The target is the Gnk2-homologous domain of cysteine-rich receptor-like protein kinase 21 from Arabidopsis thaliana.

Target sequence: AEYIEYKYNTSFGQTNLTEFKSTWQALMDRVINKVDGSLYANSIQELGSFPFRSIYAIAQCNKDLTKLNCEKCLQHLRIDNRSCCRGIQVGYIARTSCFMRWDLQPF

Starting antibody Fv, numbered sequentially along each chain: VH: QVQLQQSGPRLVRPSQTLSLTCAISGDSVTNSDYEWNWIRQSPSRGLEWLGYTQYLKFWFNDYAVSVKSRITVNPDTSRNQFTLQLNSVTPEDTALYYCARDDQDGTFDYWGQGTLVTVSS VL: QSALTQPASVSGSPGQSITISCTGTSSNVGNFDFVSWYQQHPDKAPKVLLYYVSERLSGVSSRFSGSKSGNTASLTISGLQAEDQADYHCSSDAIGRYVVFGGGTKLTVL

A model of the two together, with the target as the first chain:
């Protein structure tokens, strides 16, 4: 597997790491499942502890990928998140063929 | 109730391959919520994470830098288990080996019973 | 050397409180809130007590508590009991690695 670049914004967030983790994983499931022939998706997941807060995400693959290879690349970024960015509230992780970005603000 | 049951030889000769198996009951090796890990413990190094396997619609692995060139962790879905292979062992690989389940946050909530592996001639 | 530094041993009398420290760096304990604590009795596998620095696993006594300040996480055991005599290990996520462990602390209950 190739890991090319990522960046993150360390926040002063804390509070409920269990809720953030499960919300982020649910968001990743949703955004990756929405990636189809366009090789792009966005999605939103609400944080229960902060009723008016949500996590916003996009995912995108290079236009040369099949749907299956796009999904595999994006799933690999979830694995990469553990080693760099777990619990980071704003982030961007990229490989050569795909990337994902998340934020607590719309973008 | 999740249980992890280990099996494998307790004595391995230098330069051979150490091979251990962890059988899972009460959960599935394909459960995407969890990672399936090997950890070892020795008096000189304490607890040391070695590597894992995880199913996220595809199989993924990662390994500690110290053993990365010699280690493989493989799932076996038909038997609901996962294995450790550590090649080219030396006496420094003598340790108590554990398998463990991780909830993806570095929290190992279930552990196997442990297998003491001695590497010597 | 262990990536996280713990005292080799601590001791306390029944009923007292003791604290075990776990010191890392900004690349693990300092920047991540994924610190766990494990209790290990002789000849037994480790058992997780705390995760996310201070969250107790279901069924773990409220006598066990955790905190973090800077690069140091702490496990506090109040109302010390004879069965608390064990080895205690901390762990943390680390940049470039999945998990690093402390060297372990032997707790003796006097």
């Amino acid at each position: 597997a190739e890991y090319i670049e990522y960046k993150y914004n360390t926040s002063f967030g804390q509070t409920n790491l269990t809720e953030f983790k499960s919300t982020w994983q649910a968001l990743m499931d949703r955004v990756i499942n929405k990636v189809d022939g366009s090789l792009y998706a966005n999605s939103i997941q609400e944080l229960g502890s902060f009723p008016f807060r949500s996590i916003y995400a996009i995912a995108q693959c290079n236009k040369d990928l099949t749907k299956l290879n796009c999904e595999k690349c994006l799933q690999h970024l979830r694995i990469d998140n553990r080693s760099c960015c777990r619990g980071i509230q704003v982030g961007y992780i990229a490989r050569t063929s795909c990337f994902m970005r998340w934020d607590l603000q719309p973008f | 109730q999740v249980q992890l049951q280990q099996s494998g030889p307790r004595l391995v000769r230098p330069s051979q391959t150490l091979s251990l198996t962890c059988a899972i009951s009460g959960d599935s090796v394909t459960n995407s919520d969890y990672e399936w890990n090997w950890i070892r413990q020795s008096p000189s190094r304490g607890l040391e994470w070695l590597g894992y396997t995880q199913y996220l619609k595809f199989w993924f692995n990662d390994y500690a830098v110290s053993v990365k060139s010699r280690i493989t962790v493989n799932p076996d879905t038909s038997r609901n288990q996962f294995t450790l292979q550590l090649n080219s062992v030396t006496p420094e690989d003598t340790a108590l080996y554990y398998c463990a389940r991780d909830d993806q946050d570095g929290t190992f909530d279930y552990w196997g019973q442990g297998t003491l592996v001695t590497v010597s001639s | 050397q262990s990536a996280l530094t713990q005292p080799a041993s601590v001791s306390g009398s029944p009923g007292q409180s003791i604290t075990i420290s776990c010191t890392g760096t900004s690349s693990n304990v300092g920047n991540f809130d994924f610190v766990s604590w494990y209790q290990q009795h002789p000849d037994k596998a480790p058992k997780v007590l705390l995760y996310y620095v201070s969250e107790r696993l279901s069924g773990v006594s409220s006598r066990f508590s955790g905190s973090k300040s800077g690069n140091t996480a702490s496990l506090t055991i109040s109302g010390l009991q004879a069965e608390d005599q064990a080895d205690y290990h901390c762990s943390s996520d680390a940049i470039g690695r999945y998990v690093v462990f402390g060297g372990g602390t032997k707790l003796t209950v006097l």

All structures and binding outcomes described here are computed rather than measured.

## Variant 1

VH Q54I is combined with VL G30R, N31R and Y98F. Initially, VH Gln54 grazes target Ile79, VL Tyr98 rests against target Arg82, and VL Gly30 and Asn31 make no persistent contact.

The model predicts a stronger interface, and this variant becomes the current lead. VL Arg31 lies against target Tyr8 and hydrogen-bonds to it, while VH Ile54 and VL Phe98 touch the target lightly and VL Arg30 stays free. The gain cannot be assigned to any one mutation.

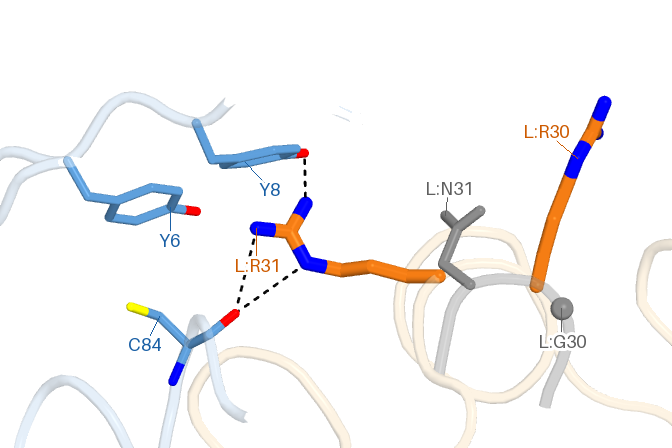
VL N31R and G30R with target Tyr6, Tyr8 and Cys84, showing old side chains in gray, new ones in orange and target residues in blue. These views use one predicted model apiece and draw its polar contacts as dashes; the text follows the consensus of the predictions, so the two can differ.

## Variant 2

VH E35D, K57S and Q104D accompany VL I95G. In the current lead, VH Glu35 forms a salt bridge with target Arg82, and VH Lys57 pairs with target Glu71 and hydrogen-bonds to Asn33. The VH Gln104 backbone bonds to target Lys21, and VL Ile95 brushes target Tyr6, Ser83 and Cys84.

Predicted binding holds steady, and the lead is unchanged. VH Asp35 and Asp104 both pair with target Arg82, and VH Ser57 hydrogen-bonds to target Glu71 and Gln75. These shorter polar residues may preserve the needed chemistry, although gains and losses could also cancel.

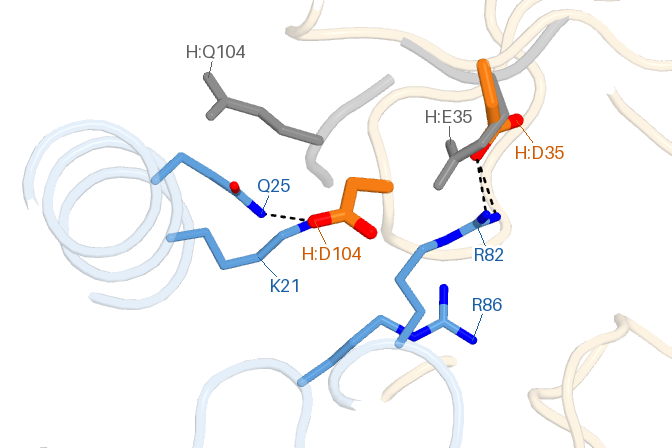
VH Q104D and E35D with target Lys21, Gln25, Arg82 and Arg86.

## Variant 3

The mutations are VH K57S, F58S, F60Y and D102S. VH Lys57 pairs with target Glu71, and VH Asp102 with target Arg86. Along a target helix, VH Phe58 covers Leu68, Glu71 and Lys72, and VH Phe60 covers Lys72, Gln75, His76 and Ile79.

The computed verdict is strongly destabilizing for binding, and the set is dropped. No reliable bound structure emerges. Losing the VH Phe58 ring is a plausible cause, but it is not isolated here.

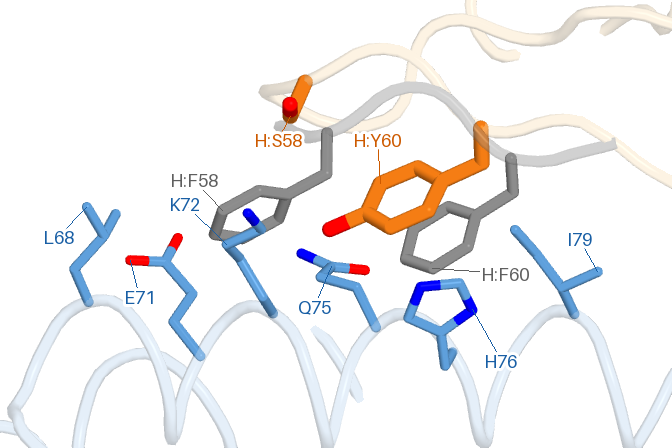
VH F60Y and F58S with target Leu68, Glu71, Lys72, Gln75, His76 and Ile79.

## Variant 4

VL R30G reverts a CDR-L1 residue that has no lasting target contact.

This variant is expected to bind about as strongly as the current lead, which keeps its arginine. VL Gly30 also stays off the target, suggesting that arginine here is not essential to the gain in variant 1.

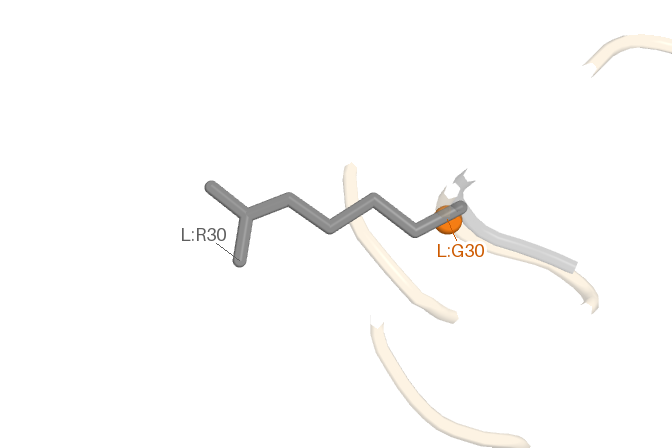
VL R30G, with no target residue near enough to draw.

## Variant 5

VH D105L is paired with VL F34W. VH Asp105 in CDR-H3 lightly touches target Thr18 and Lys21, while VL Phe34 in CDR-L1 sits against target Leu17, Arg86 and Gly87.

In the model, the pair weakens the interface, and it is not kept. The binder shifts, placing VH Leu105 on target Lys21 and VL Trp34 on target Thr18. The larger ring may not fit the phenylalanine's site, and removing an acid near target Lys21 may add to the cost.

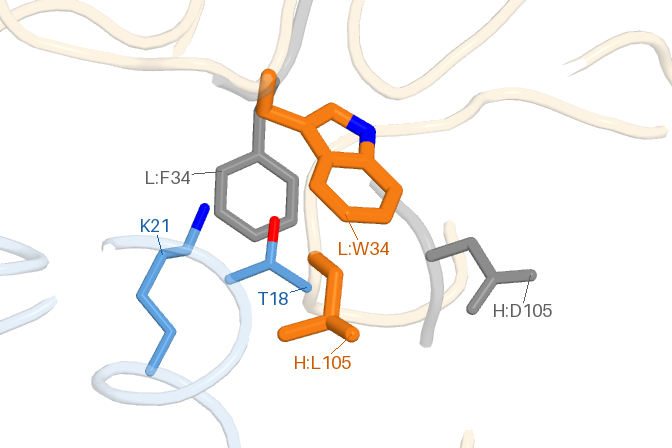
VL F34W and VH D105L with target Thr18 and Lys21.

## Variant 6

VH D33K, I54Y and Q104N are joined by VL R31N. VH Asp33 has no stable contact, VH Ile54 skims target Ile79 and Arg82, the VH Gln104 backbone bonds to target Lys21, and VL Arg31 engages target Tyr8.

Predicted binding worsens sharply, and the lead stands. The binder cannot be placed with confidence, so contacts offer no explanation. Crowding at VH position 54 or added positive charge near a basic target surface could contribute.

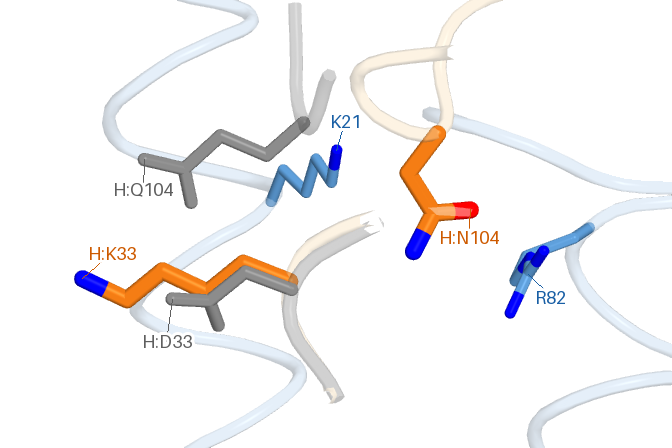
VH Q104N and D33K with target Lys21 and Arg82.

## Variant 7

VL R31V replaces the arginine that lies against target Tyr8 and hydrogen-bonds to it.

The change is computed to be roughly neutral for binding and is not adopted. VL Val31 makes no lasting contact, but VH Tyr52 now engages target Arg82 and VH Asp103 pairs with target Lys21. The contact with target Tyr8 appears dispensable, or at least replaceable.

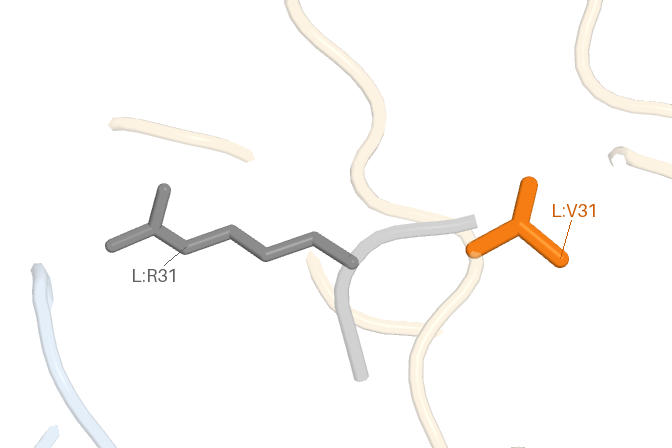
VL R31V, with no target residue within drawing range.

## Variant 8

VH F58V and F60L replace the CDR-H2 rings that cover the target helix between Leu68 and Ile79.

The variant is predicted to bind less strongly and is set aside. VH Leu60 keeps its predecessor's partners, but VH Val58 touches target Lys72 and Gln75, leaving Leu68 and Glu71. The binder shifts, and VH Lys57 loses its salt bridge. Hydrophobic character alone seems insufficient for this pair of positions.

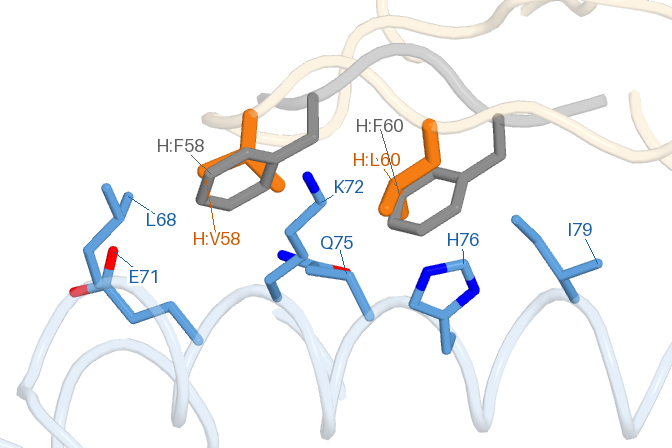
VH F60L and F58V with target Leu68, Glu71, Lys72, Gln75, His76 and Ile79.

## Variant 9

VH E35V is combined with VL Y52W. VH Glu35 in CDR-H1 forms a salt bridge with target Arg82, and VL Tyr52 in CDR-L2 rests on target Thr18.

The model indicates a much weaker interface, and neither mutation is retained. VL Trp52 still meets target Thr18, whereas VH Val35 hardly reaches target Arg82. The lost charge pair is the likelier cause, although the tryptophan is not tested separately.

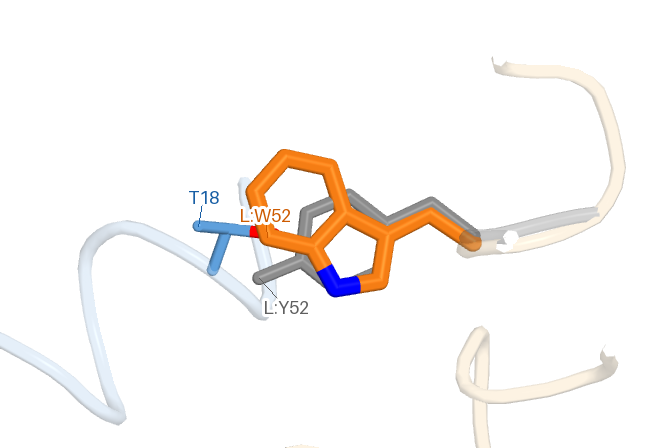
VL Y52W with target Thr18.

## Variant 10

VL N28D and L57P alter CDR-L1 and CDR-L2, respectively, at positions with no consistent target contact.

Predicted binding improves, making this the current lead. Neither new residue engages the target, so direct contacts do not explain the result. Elsewhere, VH Asp105 gains a salt bridge to target Lys21, and VL Gly96 bonds backbone to backbone with target Ser83. An indirect effect on loop shape or charge is possible.

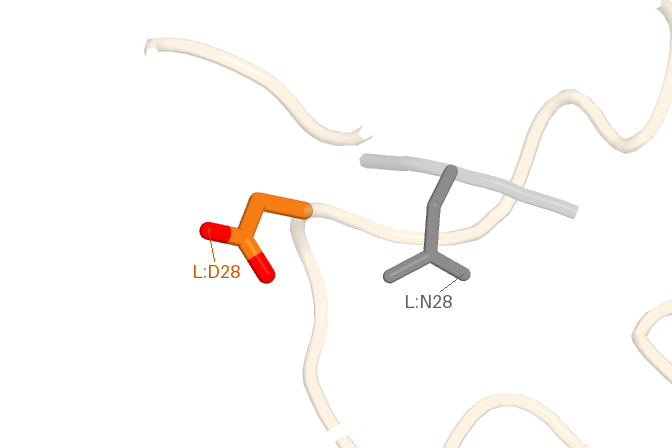
VL N28D, with no target residue close enough to show.

## Variant 11

VH Q104G removes a CDR-H3 side chain that, in the current lead, touches and hydrogen-bonds to target Arg82.

The computed effect is slightly stabilizing for binding, and the mutation is carried forward. VH Gly104 only grazes target Arg82 and Arg86, and no added contact accounts for the gain. Glycine may let the loop settle more easily.

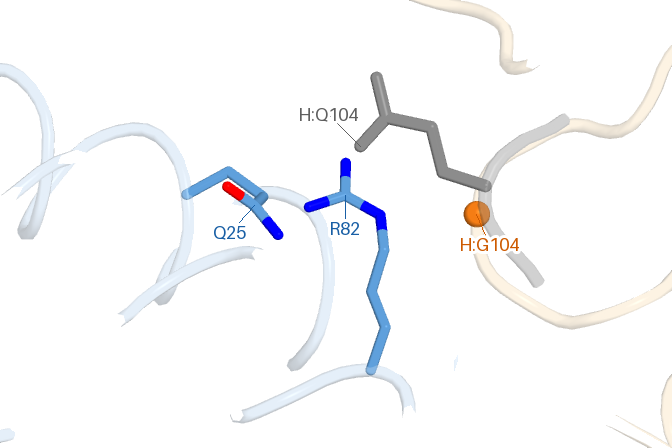
VH Q104G with target Gln25 and Arg82.

## Variant 12

VH F58Q changes only the ring lying on target Leu68, Glu71 and Lys72.

This variant is expected to bind far less strongly and is discarded. No dependable binding arrangement is found. A flexible polar side chain probably cannot replace a flat nonpolar face against the target leucine and the hydrocarbon stems of its charged neighbors.

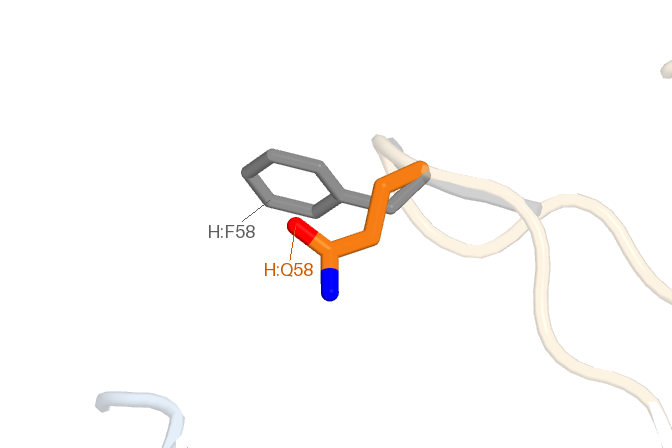
VH F58Q, with no target residue near enough to include.

## Variant 13

The mutations are VH Y52F, F60W, N61V and G104K. VH Phe60 covers target Lys72, Gln75, His76 and Ile79. The others make glancing contacts: VH Tyr52 with target Ile79 and Arg82, VH Asn61 with target Ile79, and VH Gly104 with target Arg82 and Arg86.

The modelled interface is greatly weakened, and the lead is retained. VH Trp60 keeps the same partners, VH Phe52 meets target Ile79, and the VH Lys104 backbone bonds to target Lys21. Lysine near the target arginines may be repelled, or the tryptophan's bulk may disturb its neighbors.

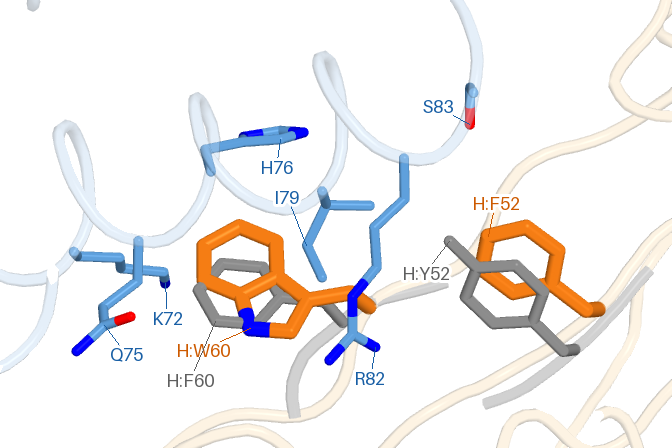
VH F60W and Y52F with target Lys72, Gln75, His76, Ile79, Arg82 and Ser83.

## Variant 14

VH F58D and D105E accompany VL R30T and G96H. VH Phe58 covers target Leu68, Glu71 and Lys72, and VH Asp105 pairs with target Lys21. VL Arg30 is free, and the VL Gly96 backbone bonds to target Ser83.

Predicted binding is much worse, and the set is rejected. VH Asp58 forms a salt bridge with target Lys72, VH Glu105 pairs with target Arg86, and VL His96 touches target Tyr6. These additions probably fail to offset the lost aromatic packing, consistent with variant 12.

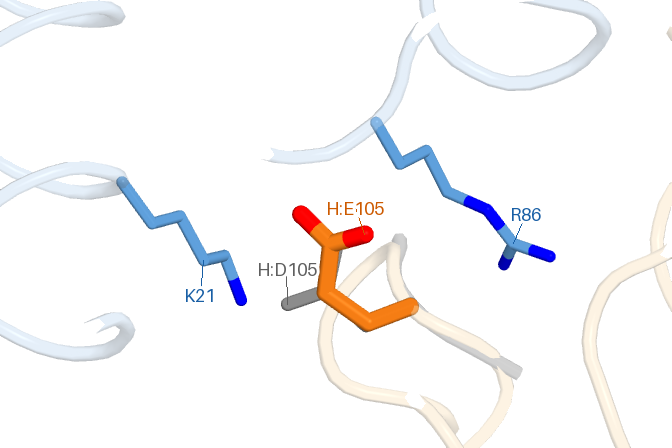
VH D105E with target Lys21 and Arg86.

## Variant 15

VH K57I replaces the CDR-H2 lysine that pairs with target Glu71.

The mutation is computed to destabilize binding and is not kept. VH Ile57 still touches target Glu71 but cannot complement its charge. A polar partner seems preferred, which also fits the hydrogen-bonding serine tolerated in variant 2.

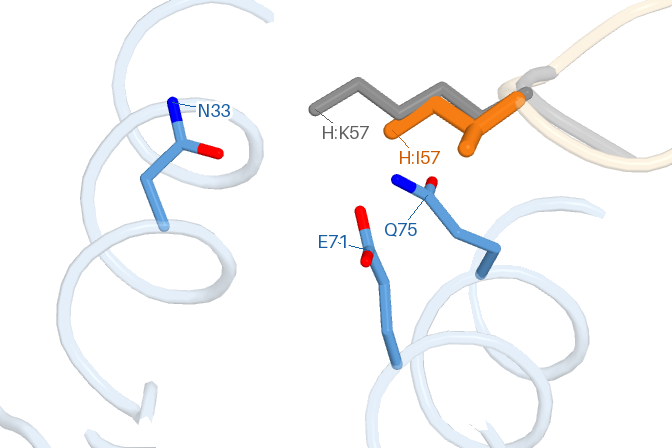
VH K57I with target Asn33, Glu71 and Gln75.

## Variant 16

VH G104D places an acid where glycine lightly touches target Arg82 and Arg86.

The variant is predicted to bind about as strongly, so glycine stays. VH Asp104 forms salt bridges with target Lys21 and Arg82 and hydrogen-bonds to Gln25. The cost of stripping water from these charges, or of constraining the loop, may cancel the benefit.

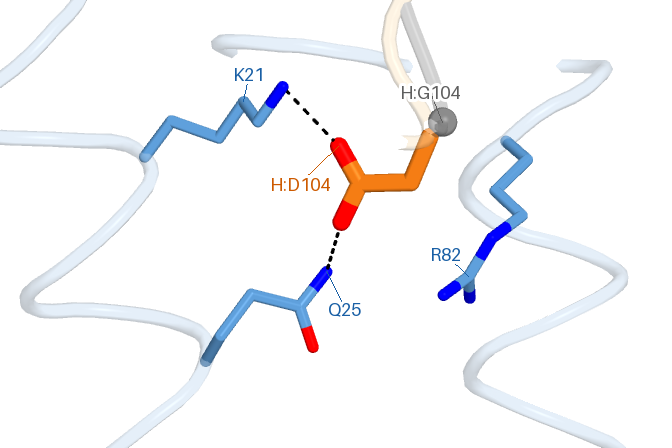
VH G104D with target Lys21, Gln25 and Arg82.

## Variant 17

VL R31W is paired with VL G96N. In the current lead, VL Arg31 lies against target Tyr8 and Ile88, and VL Gly96 in CDR-L3 bonds to the backbone of target Ser83.

According to the model, the interface weakens, and the lead is unchanged. VL Trp31 contacts target Tyr8 and Ser11, and VL Asn96 keeps the backbone bond. However, VH Phe60 loses target Lys72 and VH Asp62 loses target Ser83, suggesting that the added bulk disturbs the fit elsewhere.

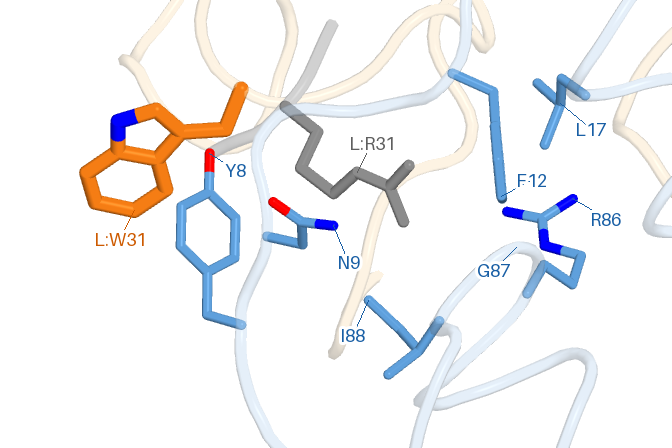
VL R31W with target Tyr8, Asn9, Phe12, Leu17, Arg86, Gly87 and Ile88.

## Variant 18

VH K57R and F58Y alter the lysine paired with target Glu71 and the ring covering target Leu68, Glu71 and Lys72.

Predicted binding worsens, and the pair is dropped. VH Tyr58 retains the packing and hydrogen-bonds to target Glu71, while VH Arg57 gives up the salt bridge and bonds to target Asn33. That exchange may be unfavorable, although neither mutation is isolated.

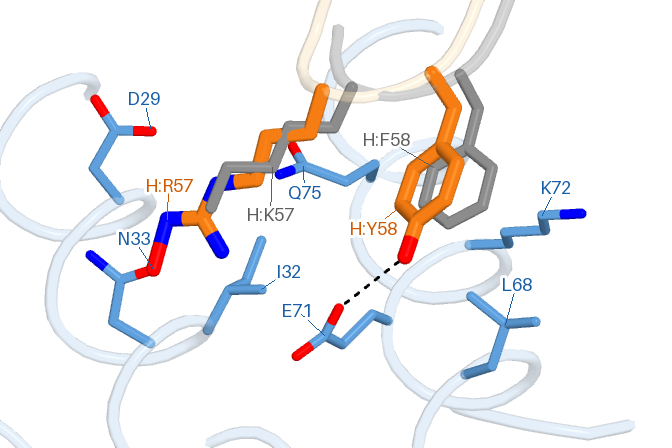
VH F58Y and K57R with target Asn33, Leu68, Glu71, Lys72 and nearby residues.

## Final design and target preferences

Variant 11 is the best design overall, carrying VH Q54I and Q104G with VL N28D, G30R, N31R, L57P and Y98F. Its predicted binding is far better than that of the starting design, with moderate confidence in the modelled interface.

Final sequence: VH: QVQLQQSGPRLVRPSQTLSLTCAISGDSVTNSDYEWNWIRQSPSRGLEWLGYTIYLKFWFNDYAVSVKSRITVNPDTSRNQFTLQLNSVTPEDTALYYCARDDGDGTFDYWGQGTLVTVSS VL: QSALTQPASVSGSPGQSITISCTGTSSDVRRFDFVSWYQQHPDKAPKVLLYYVSERPSGVSSRFSGSKSGNTASLTISGLQAEDQADYHCSSDAIGRFVVFGGGTKLTVL

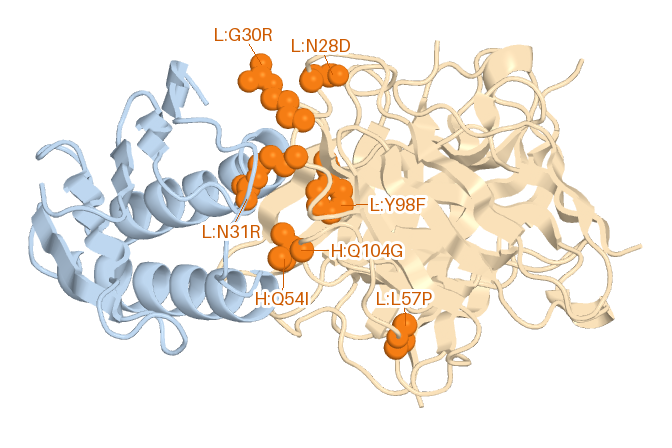
The final complex, with the target in pale blue, the binder in pale orange and side chains that differ from the start as orange spheres.

The predictions favor phenylalanines at VH 58 and 60 against the target helix from Leu68 to Ile79, with the clearest evidence at VH 58. Beside them, VH 57 needs a polar partner for target Glu71, such as lysine. Acids at VH 35 and 105 appear to suit target Arg82 and Lys21, and VL Phe34 suits the patch at target Leu17, Arg86 and Gly87, although these inferences rest on combined mutations. VH 104 accepts glycine or aspartate, and VL 30 and 31 need not be arginine.

The predictions disfavor small or polar replacements at VH 58 and a hydrophobic one at VH 57. Less certainly, they argue against removing acids or adding lysine near the target's basic patch, and against tryptophan at VL 31 or 34. Extra salt bridges alone do not reliably improve predicted binding.